The starting design is a nanobody of 118 residues, modelled against a high-potential iron-sulfur protein from Bacteriovoracales. All structures and effects described here come from computer prediction, and real binding may differ.

Target: MDRRKFFMSGALGLASLVGARSVLANECKVGAEPAGKKVAKNKERLDYVVNAADAKSHAKYKAGSTCANCKFYKKAKEEGGYAPCPMLANKYVSNCGWCKSYAAAK

Starting nanobody: QVKLEESGGGLVQAGGSLRLSCAASGRTDSIFLMGWFRQTPGKERELVAAILWSNGETHYADSVKGRFTISRDNAKSTVYLQMNSLKPEDTAVYYCAADLDDYDGMYWGPGTQVTVSS

Predicted structure:
Amino acid sequence: MDRRKFFMSGALGLASLVGARSVLANECKVGAEPAGKKVAKNKERLDYVVNAADAKSHAKYKAGSTCANCKFYKKAKEEGGYAPCPMLANKYVSNCGWCKSYAAAK
Amino acid sequence: QVKLEESGGGLVQAGGSLRLSCAASGRTDSIFLMGWFRQTPGKERELVAAILWSNGETHYADSVKGRFTISRDNAKSTVYLQMNSLKPEDTAVYYCAADLDDYDGMYWGPGTQVTVSS
């Protein structure tokens, strides 16, 4: 059951954000693609995935690596959770994404 | 507003070397990253190597690591790609690329053909 179920989320009012959010520690919700921009698609180049959850079996993947914390992610131009990445010719990548050229921002 | 011109391509036998050059002109003061991409017919351009302009940090595609070296001359706004131990699979049109801080597109050179014969 969802709980998943799920019961624990119901008492949100409070500690909820943190406690209920612990089950979301590895979840990232991919945003809507920005209109009028070229957007990178799954496995187009550099083994890119729109959601890093799909890269967990990749030999180069390390936990916690997403475009959101990659030095090539142009955060200042982010739109709806997407931003240009020069490693993919400035196609927009999801901040939930990952590719094998990932390099952690300092 | 940035113009890129590549040179140094050509025909070489497998195991040989080539050195590509790319000179940038125009608004070079906002360069964030320069690099090299390559393209074979029917495929999109793929990253080969990139260099961050602020600190000279380099990054390479796995297929070229240990064989290719990117370098730069900041005073001339020029990047170089030294390509050693060339393989037939390296045959492609090589494009210089520049990424500027204030632009979300990419500036491209016209490309230079590299052909590696077996």
């Amino acid at each position: 059951m969802d709980r998943r179920k799920f019961f624990m989320s119901g008492a949100l009012g409070l500690a909820s954000l943190v406690g209920a959010r612990s089950v979301l520690a590895n979840e990232c919700k991919v945003g809507a693609e920005p209109a009028g921009k070229k957007v990178a698609k799954n496995k187009e180049r550099l083994d890119y995935v729109v959601n890093a959850a799909d890269a967990k079996s990749h030999a180069k993947y390390k936990a916690g690596s997403t475009c959101a914390n990659c030095k090539f992610y142009k955060k200042a131009k982010e739109e709806g959770g997407y931003a240009p990445c020069p490693m993919l010719a400035n196609k927009y990548v999801s901040n939930c994404g990952w590719c094998k050229s990932y390099a952690a921002a300092k | 507003q940035v113009k890129l011109e590549e040179s140094g391509g050509g025909l070489v036998q497998a195991g040989g070397s080539l050195r590509l050059s790319c000179a940038a002109s125009g608004r070079t003061d906002s360069i964030f990253l320069m690099g090299w991409f390559r393209q074979t017919p029917g495929k999109e351009r793929e990253l080969v190597a990139a260099i961050l302009w602020s600190n000279g940090e380099t990054h390479y595609a796995d297929s070229v690591k240990g064989r290719f070296t990117i370098s730069r001359d900041n005073a001339k706004s020029t990047v170089y790609l030294q390509m050693n131990s060339l393989k037939p699979e390296d045959t492609a049109v090589y494009y210089c690329a520049a990424d500027l801080d204030d632009y979300d597109g990419m500036y491209w050179g016209p490309g230079t053909q590299v052909t590696v014969s077996s």

Residues are numbered sequentially along each chain, not by an antibody scheme, and belong to the nanobody unless marked as the target's.

The nanobody sits mainly on target loops. Leu33, Leu47, Leu52 and Met106 cover a nonpolar patch formed by target Phe72, Pro86, Met87 and Ala89. Around it, acidic side chains pair with target lysines, while the CDR3 backbone hydrogen-bonds to target Lys74 and Asn90. Each mutant is compared with the parent sequence, meaning the best design up to that point.

What happens with A50V, L100R and D101W together? Ala50 in CDR2 grazes target Met87. In CDR3, the Leu100 backbone hydrogen-bonds to target Lys74, and Asp101 lies at the edge of target Lys77.

Prediction: Binding is far weaker, and the model finds no reliable pose. Adding bulk and positive charge near lysines may be unfavorable, though the mutations cannot be judged separately.

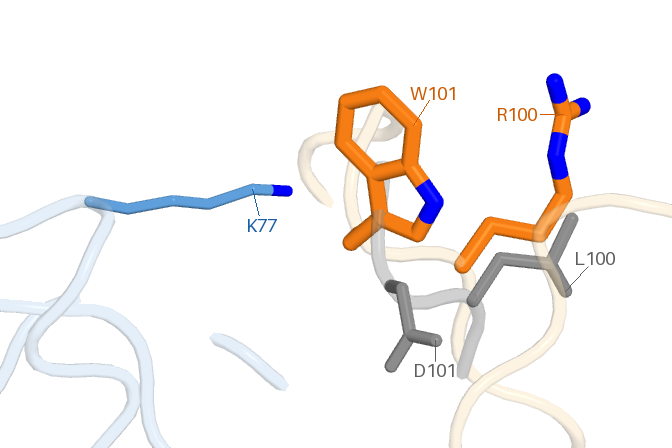
D101W and L100R are shown near target Lys77, with old side chains gray, new ones orange and target residues blue. Dashes in these pictures mark polar contacts in a single prediction; a bond that most other predictions lack is treated as absent in the text.

How do D99Q, Y103N and D104N fare in CDR3? Asp99 forms a salt bridge with target Lys74, touches target Pro86 and hydrogen-bonds to target Asn90. The Tyr103 backbone bonds to target Lys74, while Asp104 pairs with target Lys37 and hydrogen-bonds to target Tyr92.

Prediction: The mutant scores about level with the parent sequence, which is kept. Gln99 rests against target Lys74 and Pro86, Asn103 hydrogen-bonds to target Lys74 and Lys77, and Asn104 has no lasting partner. The new contacts may offset the lost salt bridges.

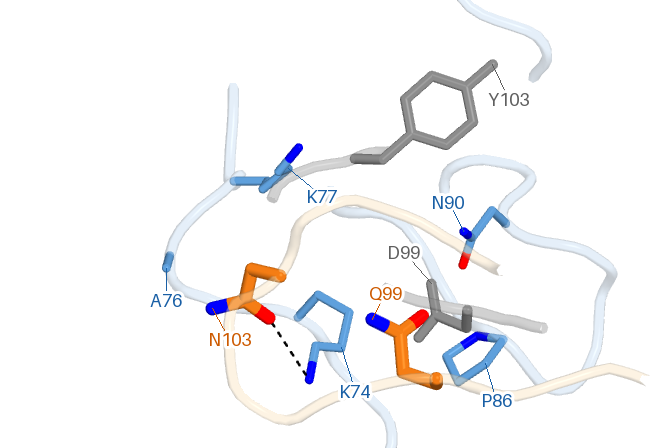
D99Q and Y103N are shown with target Lys74, Lys77, Pro86 and Asn90.

What does D99F do alone? It puts an aromatic ring where aspartate meets target Lys74, Pro86 and Asn90.

Prediction: The mutation is expected to weaken binding. Phe99 keeps only the contact with target Pro86, and Asp104 loses its bonds to target Lys37 and Tyr92. A ring without polar atoms probably suits these polar neighbors poorly.

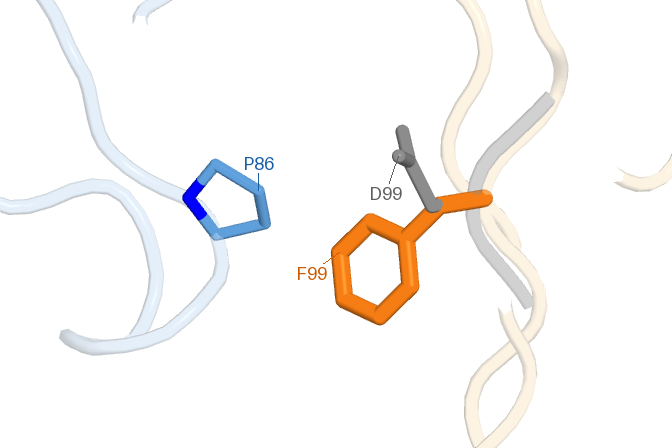
D99F is shown beside target Pro86, with the earlier nanobody laid onto the new pose.

What follows from L33S with E57R? Leu33 in CDR1 lies against target Phe72 and Pro86, and Glu57 in CDR2 forms a salt bridge with target Lys71.

Prediction: The effect is strongly negative, with no dependable placement of the nanobody. Serine would cover less of the nonpolar patch, and arginine would face a like charge. Either could be responsible.

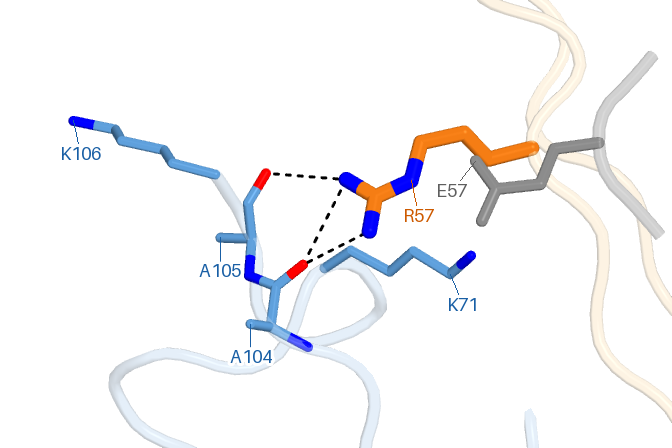
E57R is shown with target Lys71, Ala104, Ala105 and Lys106.

How does D99P compare? Proline replaces the aspartate that links target Lys74 and Asn90 beside target Pro86.

Prediction: This mutant scores below the parent sequence. Pro99 touches target Pro86 but makes neither polar bond. New packing by Phe32 and Met106 apparently fails to make up the loss.

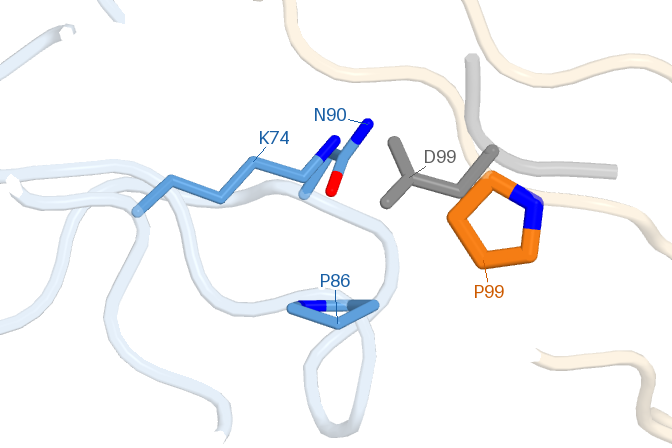
D99P is shown with target Lys74, Pro86 and Asn90.

What is the effect of E57Y? Glu57 lies along target Lys71 and pairs with its charge.

Prediction: Binding is stronger, and this mutant becomes the parent sequence. Tyr57 gives up the salt bridge but packs against target Lys71, Phe72 and Ala103. Phe32 also gains contact with target Lys74 and Pro86, and His59 hydrogen-bonds to target Ser101. The broad ring likely extends the packed surface enough to outweigh an exposed charge pair.

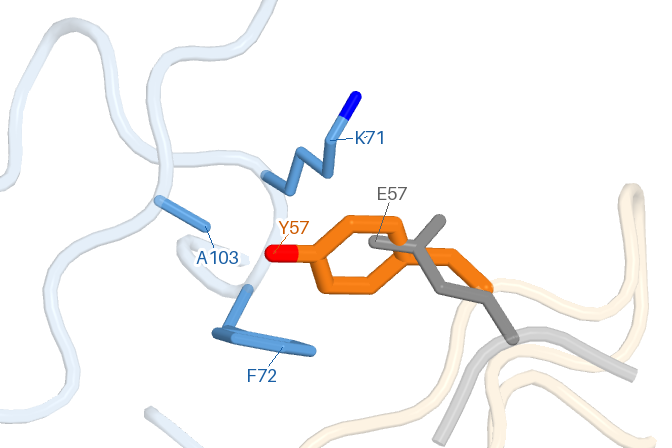
E57Y is shown with target Lys71, Phe72 and Ala103.

What about D99L with D104Y? Asp99 bonds to target Lys74 and Asn90. Asp104 pairs with target Lys37, hydrogen-bonds to target Tyr92 and rests against target Pro84.

Prediction: The pair is expected to weaken binding sharply, and no convincing complex emerges. Removing both charges was tolerated in the earlier mutant with amides, so the greasier, bulkier replacements may be the problem.

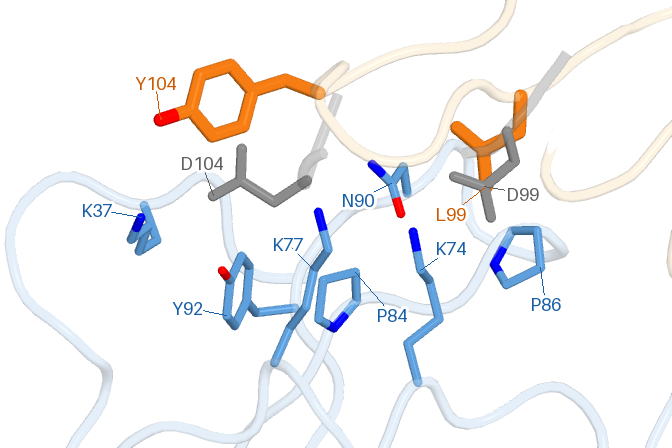
D99L and D104Y are shown with target Lys37, Lys74, Pro86, Asn90 and Tyr92.

How do L52V and D99T act together? Leu52 in CDR2 touches target Lys71 and Phe72, while Asp99 bonds to target Lys74 and Asn90 and meets target Pro86.

Prediction: The mutant scores far below the parent sequence. Val52 reaches only target Phe72. Thr99 hydrogen-bonds to target Lys74 but loses target Pro86 and Asn90. These branched side chains may lack the reach to span their sites.

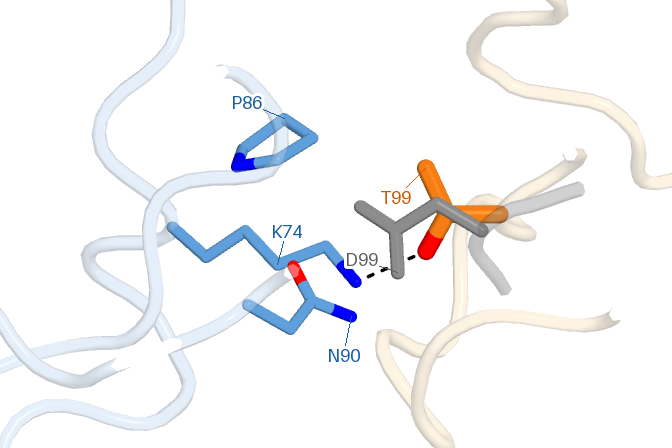
D99T is shown with target Lys74, Pro86 and Asn90.

What comes of L33G with D99I? In this parent sequence, Leu33 covers target Phe72, Pro86 and Met87, and Asp99 retains its bonds to target Lys74 and Asn90.

Prediction: Binding is much weaker, and the pose is uncertain. Glycine would leave a gap over the nonpolar patch, and isoleucine cannot replace aspartate's polar bonds. Both plausibly contribute.

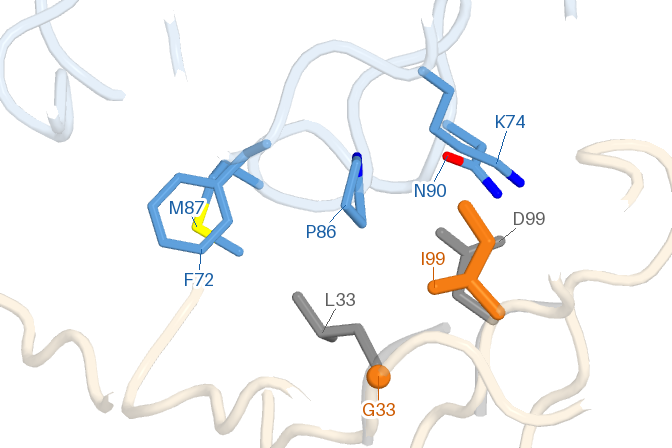
D99I and L33G are shown with target Phe72, Lys74, Pro86, Met87 and Asn90, with the mutant laid onto the earlier pose.

What do D102R, Y103P and G105L do to CDR3? Asp102 grazes target Lys77, while the backbones of Tyr103 and Gly105 hydrogen-bond to target Lys74 and Asn90, respectively.

Prediction: The effect is heavily negative. Both backbone bonds disappear, and Arg102 and Leu105 make only glancing contact. Proline may distort the loop, and arginine brings positive charge toward target Lys77.

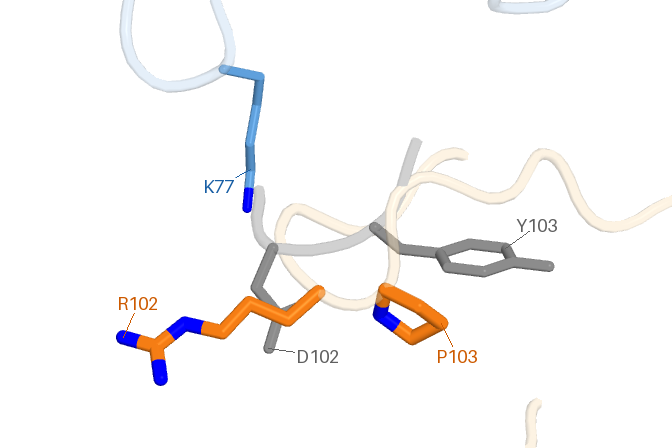
Y103P and D102R are shown near target Lys77.

What happens with Y103Q and G105D? The old residues use their backbones to hold target Lys74 and Asn90, respectively.

Prediction: The pair is expected to strengthen binding, and both mutations enter the parent sequence. Gln103 keeps the backbone bond to target Lys74, whereas Asp105 only brushes target Asn90. The contacts do not explain the gain, although extra negative charge may suit this lysine-rich surface.

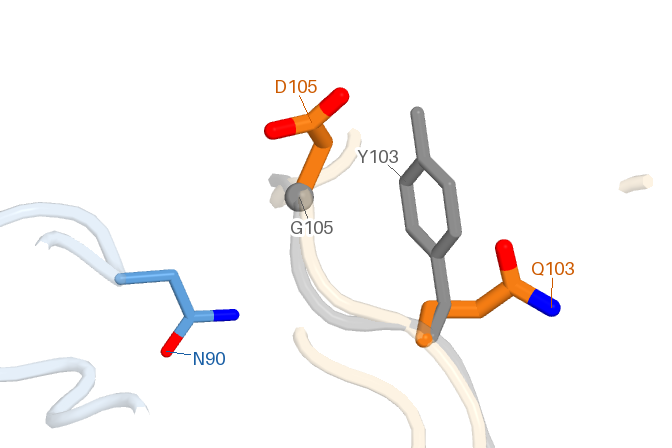
Y103Q and G105D are shown near target Asn90.

How do F32I, L100V and D102E fare? Phe32 in CDR1 lies against target Phe72, Lys74 and Pro86. The Leu100 backbone bonds to target Lys74, and Asp102 skims target Lys77.

Prediction: Binding is weaker. Ile32 has no persistent contact, Val100 loses the backbone bond, and Glu102 stays peripheral. Losing the ring's packing and the hold on target Lys74 could each matter.

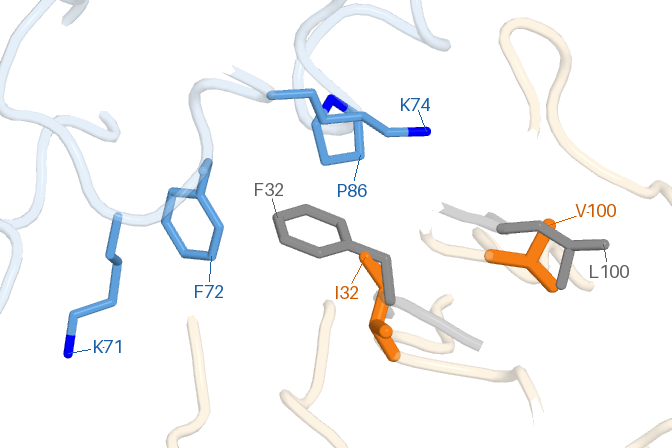
F32I and L100V are shown with target Lys71, Phe72, Lys74 and Pro86.

What does F32Y do by itself? It adds a hydroxyl to the ring that meets target Phe72, Lys74 and Pro86.

Prediction: The mutant scores far lower. Tyr32 only skims target Lys71, Phe72 and Lys74. Asp99 also loses target Pro86, and Asp104 loses target Tyr92. The site seems to fit phenylalanine closely, with little accommodation for a polar tip.

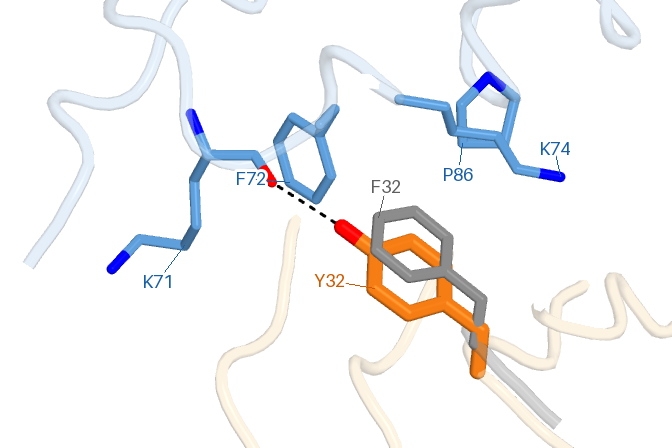
F32Y is shown with target Lys71, Phe72, Lys74 and Pro86.

What results from L33F, W53I and N55I? Leu33 now touches target Phe72 and Pro86, while Trp53 and Asn55 in CDR2 have no regular target partners.

Prediction: The effect is positive, and all three mutations are carried forward. Phe33 covers target Phe72, Pro86 and Met87, and Ala50 also settles against that methionine. Neither isoleucine makes lasting contact. Fuller coverage of the nonpolar patch is a plausible reason, but no mutant isolates L33F.

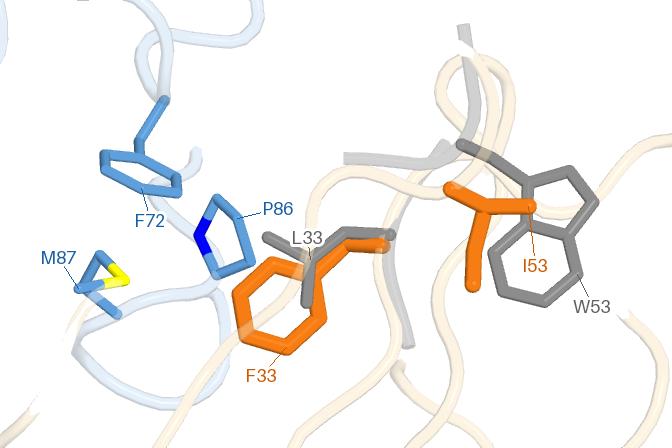
L33F and W53I are shown with target Phe72, Pro86 and Met87.

How do L52M, Y57D and D102E compare? Leu52 and Tyr57 both lie against target Lys71 and Phe72, with Tyr57 also reaching target Ala103. Asp102 grazes target Lys77.

Prediction: Binding is far weaker. Met52 retains only target Phe72, and neither Asp57 nor Glu102 holds a contact. Lost CDR2 packing is the likely cause, with aspartate perhaps too short to pair with target Lys71 as glutamate did.

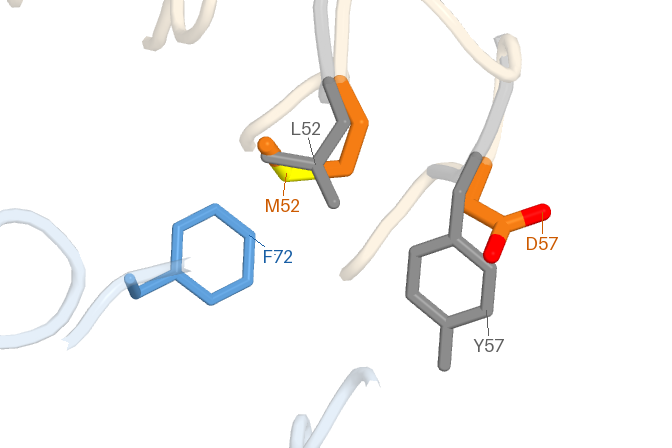
Y57D and L52M are shown near target Phe72, with the earlier nanobody laid onto the new pose.

What happens with F33L, Y57D and D105G? Phe33 covers target Phe72, Pro86 and Met87, Tyr57 meets target Lys71, Phe72 and Ala103, and Asp105 brushes target Asn90.

Prediction: The mutant scores far below the parent sequence and has no trustworthy pose. Leu33 and Gly105 both worked in earlier models, so suspicion falls on Asp57, though it is never tested alone.

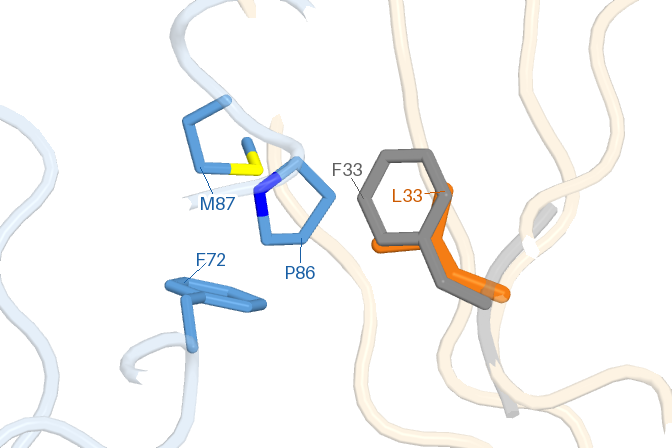
F33L is shown with target Phe72, Pro86 and Met87.

The best design overall carries L33F, W53I, N55I, E57Y, Y103Q and G105D. Its predicted binding is far stronger than that of the starting design, and its interface is modelled with confidence.

Final nanobody: QVKLEESGGGLVQAGGSLRLSCAASGRTDSIFFMGWFRQTPGKERELVAAILISIGYTHYADSVKGRFTISRDNAKSTVYLQMNSLKPEDTAVYYCAADLDDQDDMYWGPGTQVTVSS

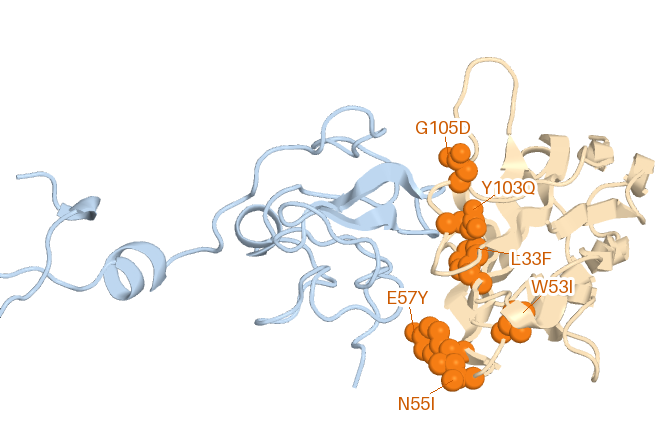
The whole final complex is shown with the target pale blue, the nanobody pale orange and side chains that differ from the start as orange spheres.

For this target, the predictions favor broad packing over target Phe72, Pro86 and Met87 and along the neighboring lysines. That means phenylalanine at nanobody position 32, a large nonpolar residue at 33, leucine at 52 and tyrosine at 57.

Around this core, they favor polar and acidic partners. Asp99 links target Lys74 and Asn90, Asp104 pairs with target Lys37 and Lys77, and the backbone at 100 and 103 holds target Lys74. Amides at 99 and 104 are tolerated in one combination. Framework Glu44, Glu46 and Asp62 also form salt bridges, though they are never varied.

The clearest things to avoid are tyrosine at 32 and phenylalanine or proline at 99. Evidence from combined mutations also argues against small residues at 33, aspartate at 57, proline at 103 and arginines facing the target's lysines.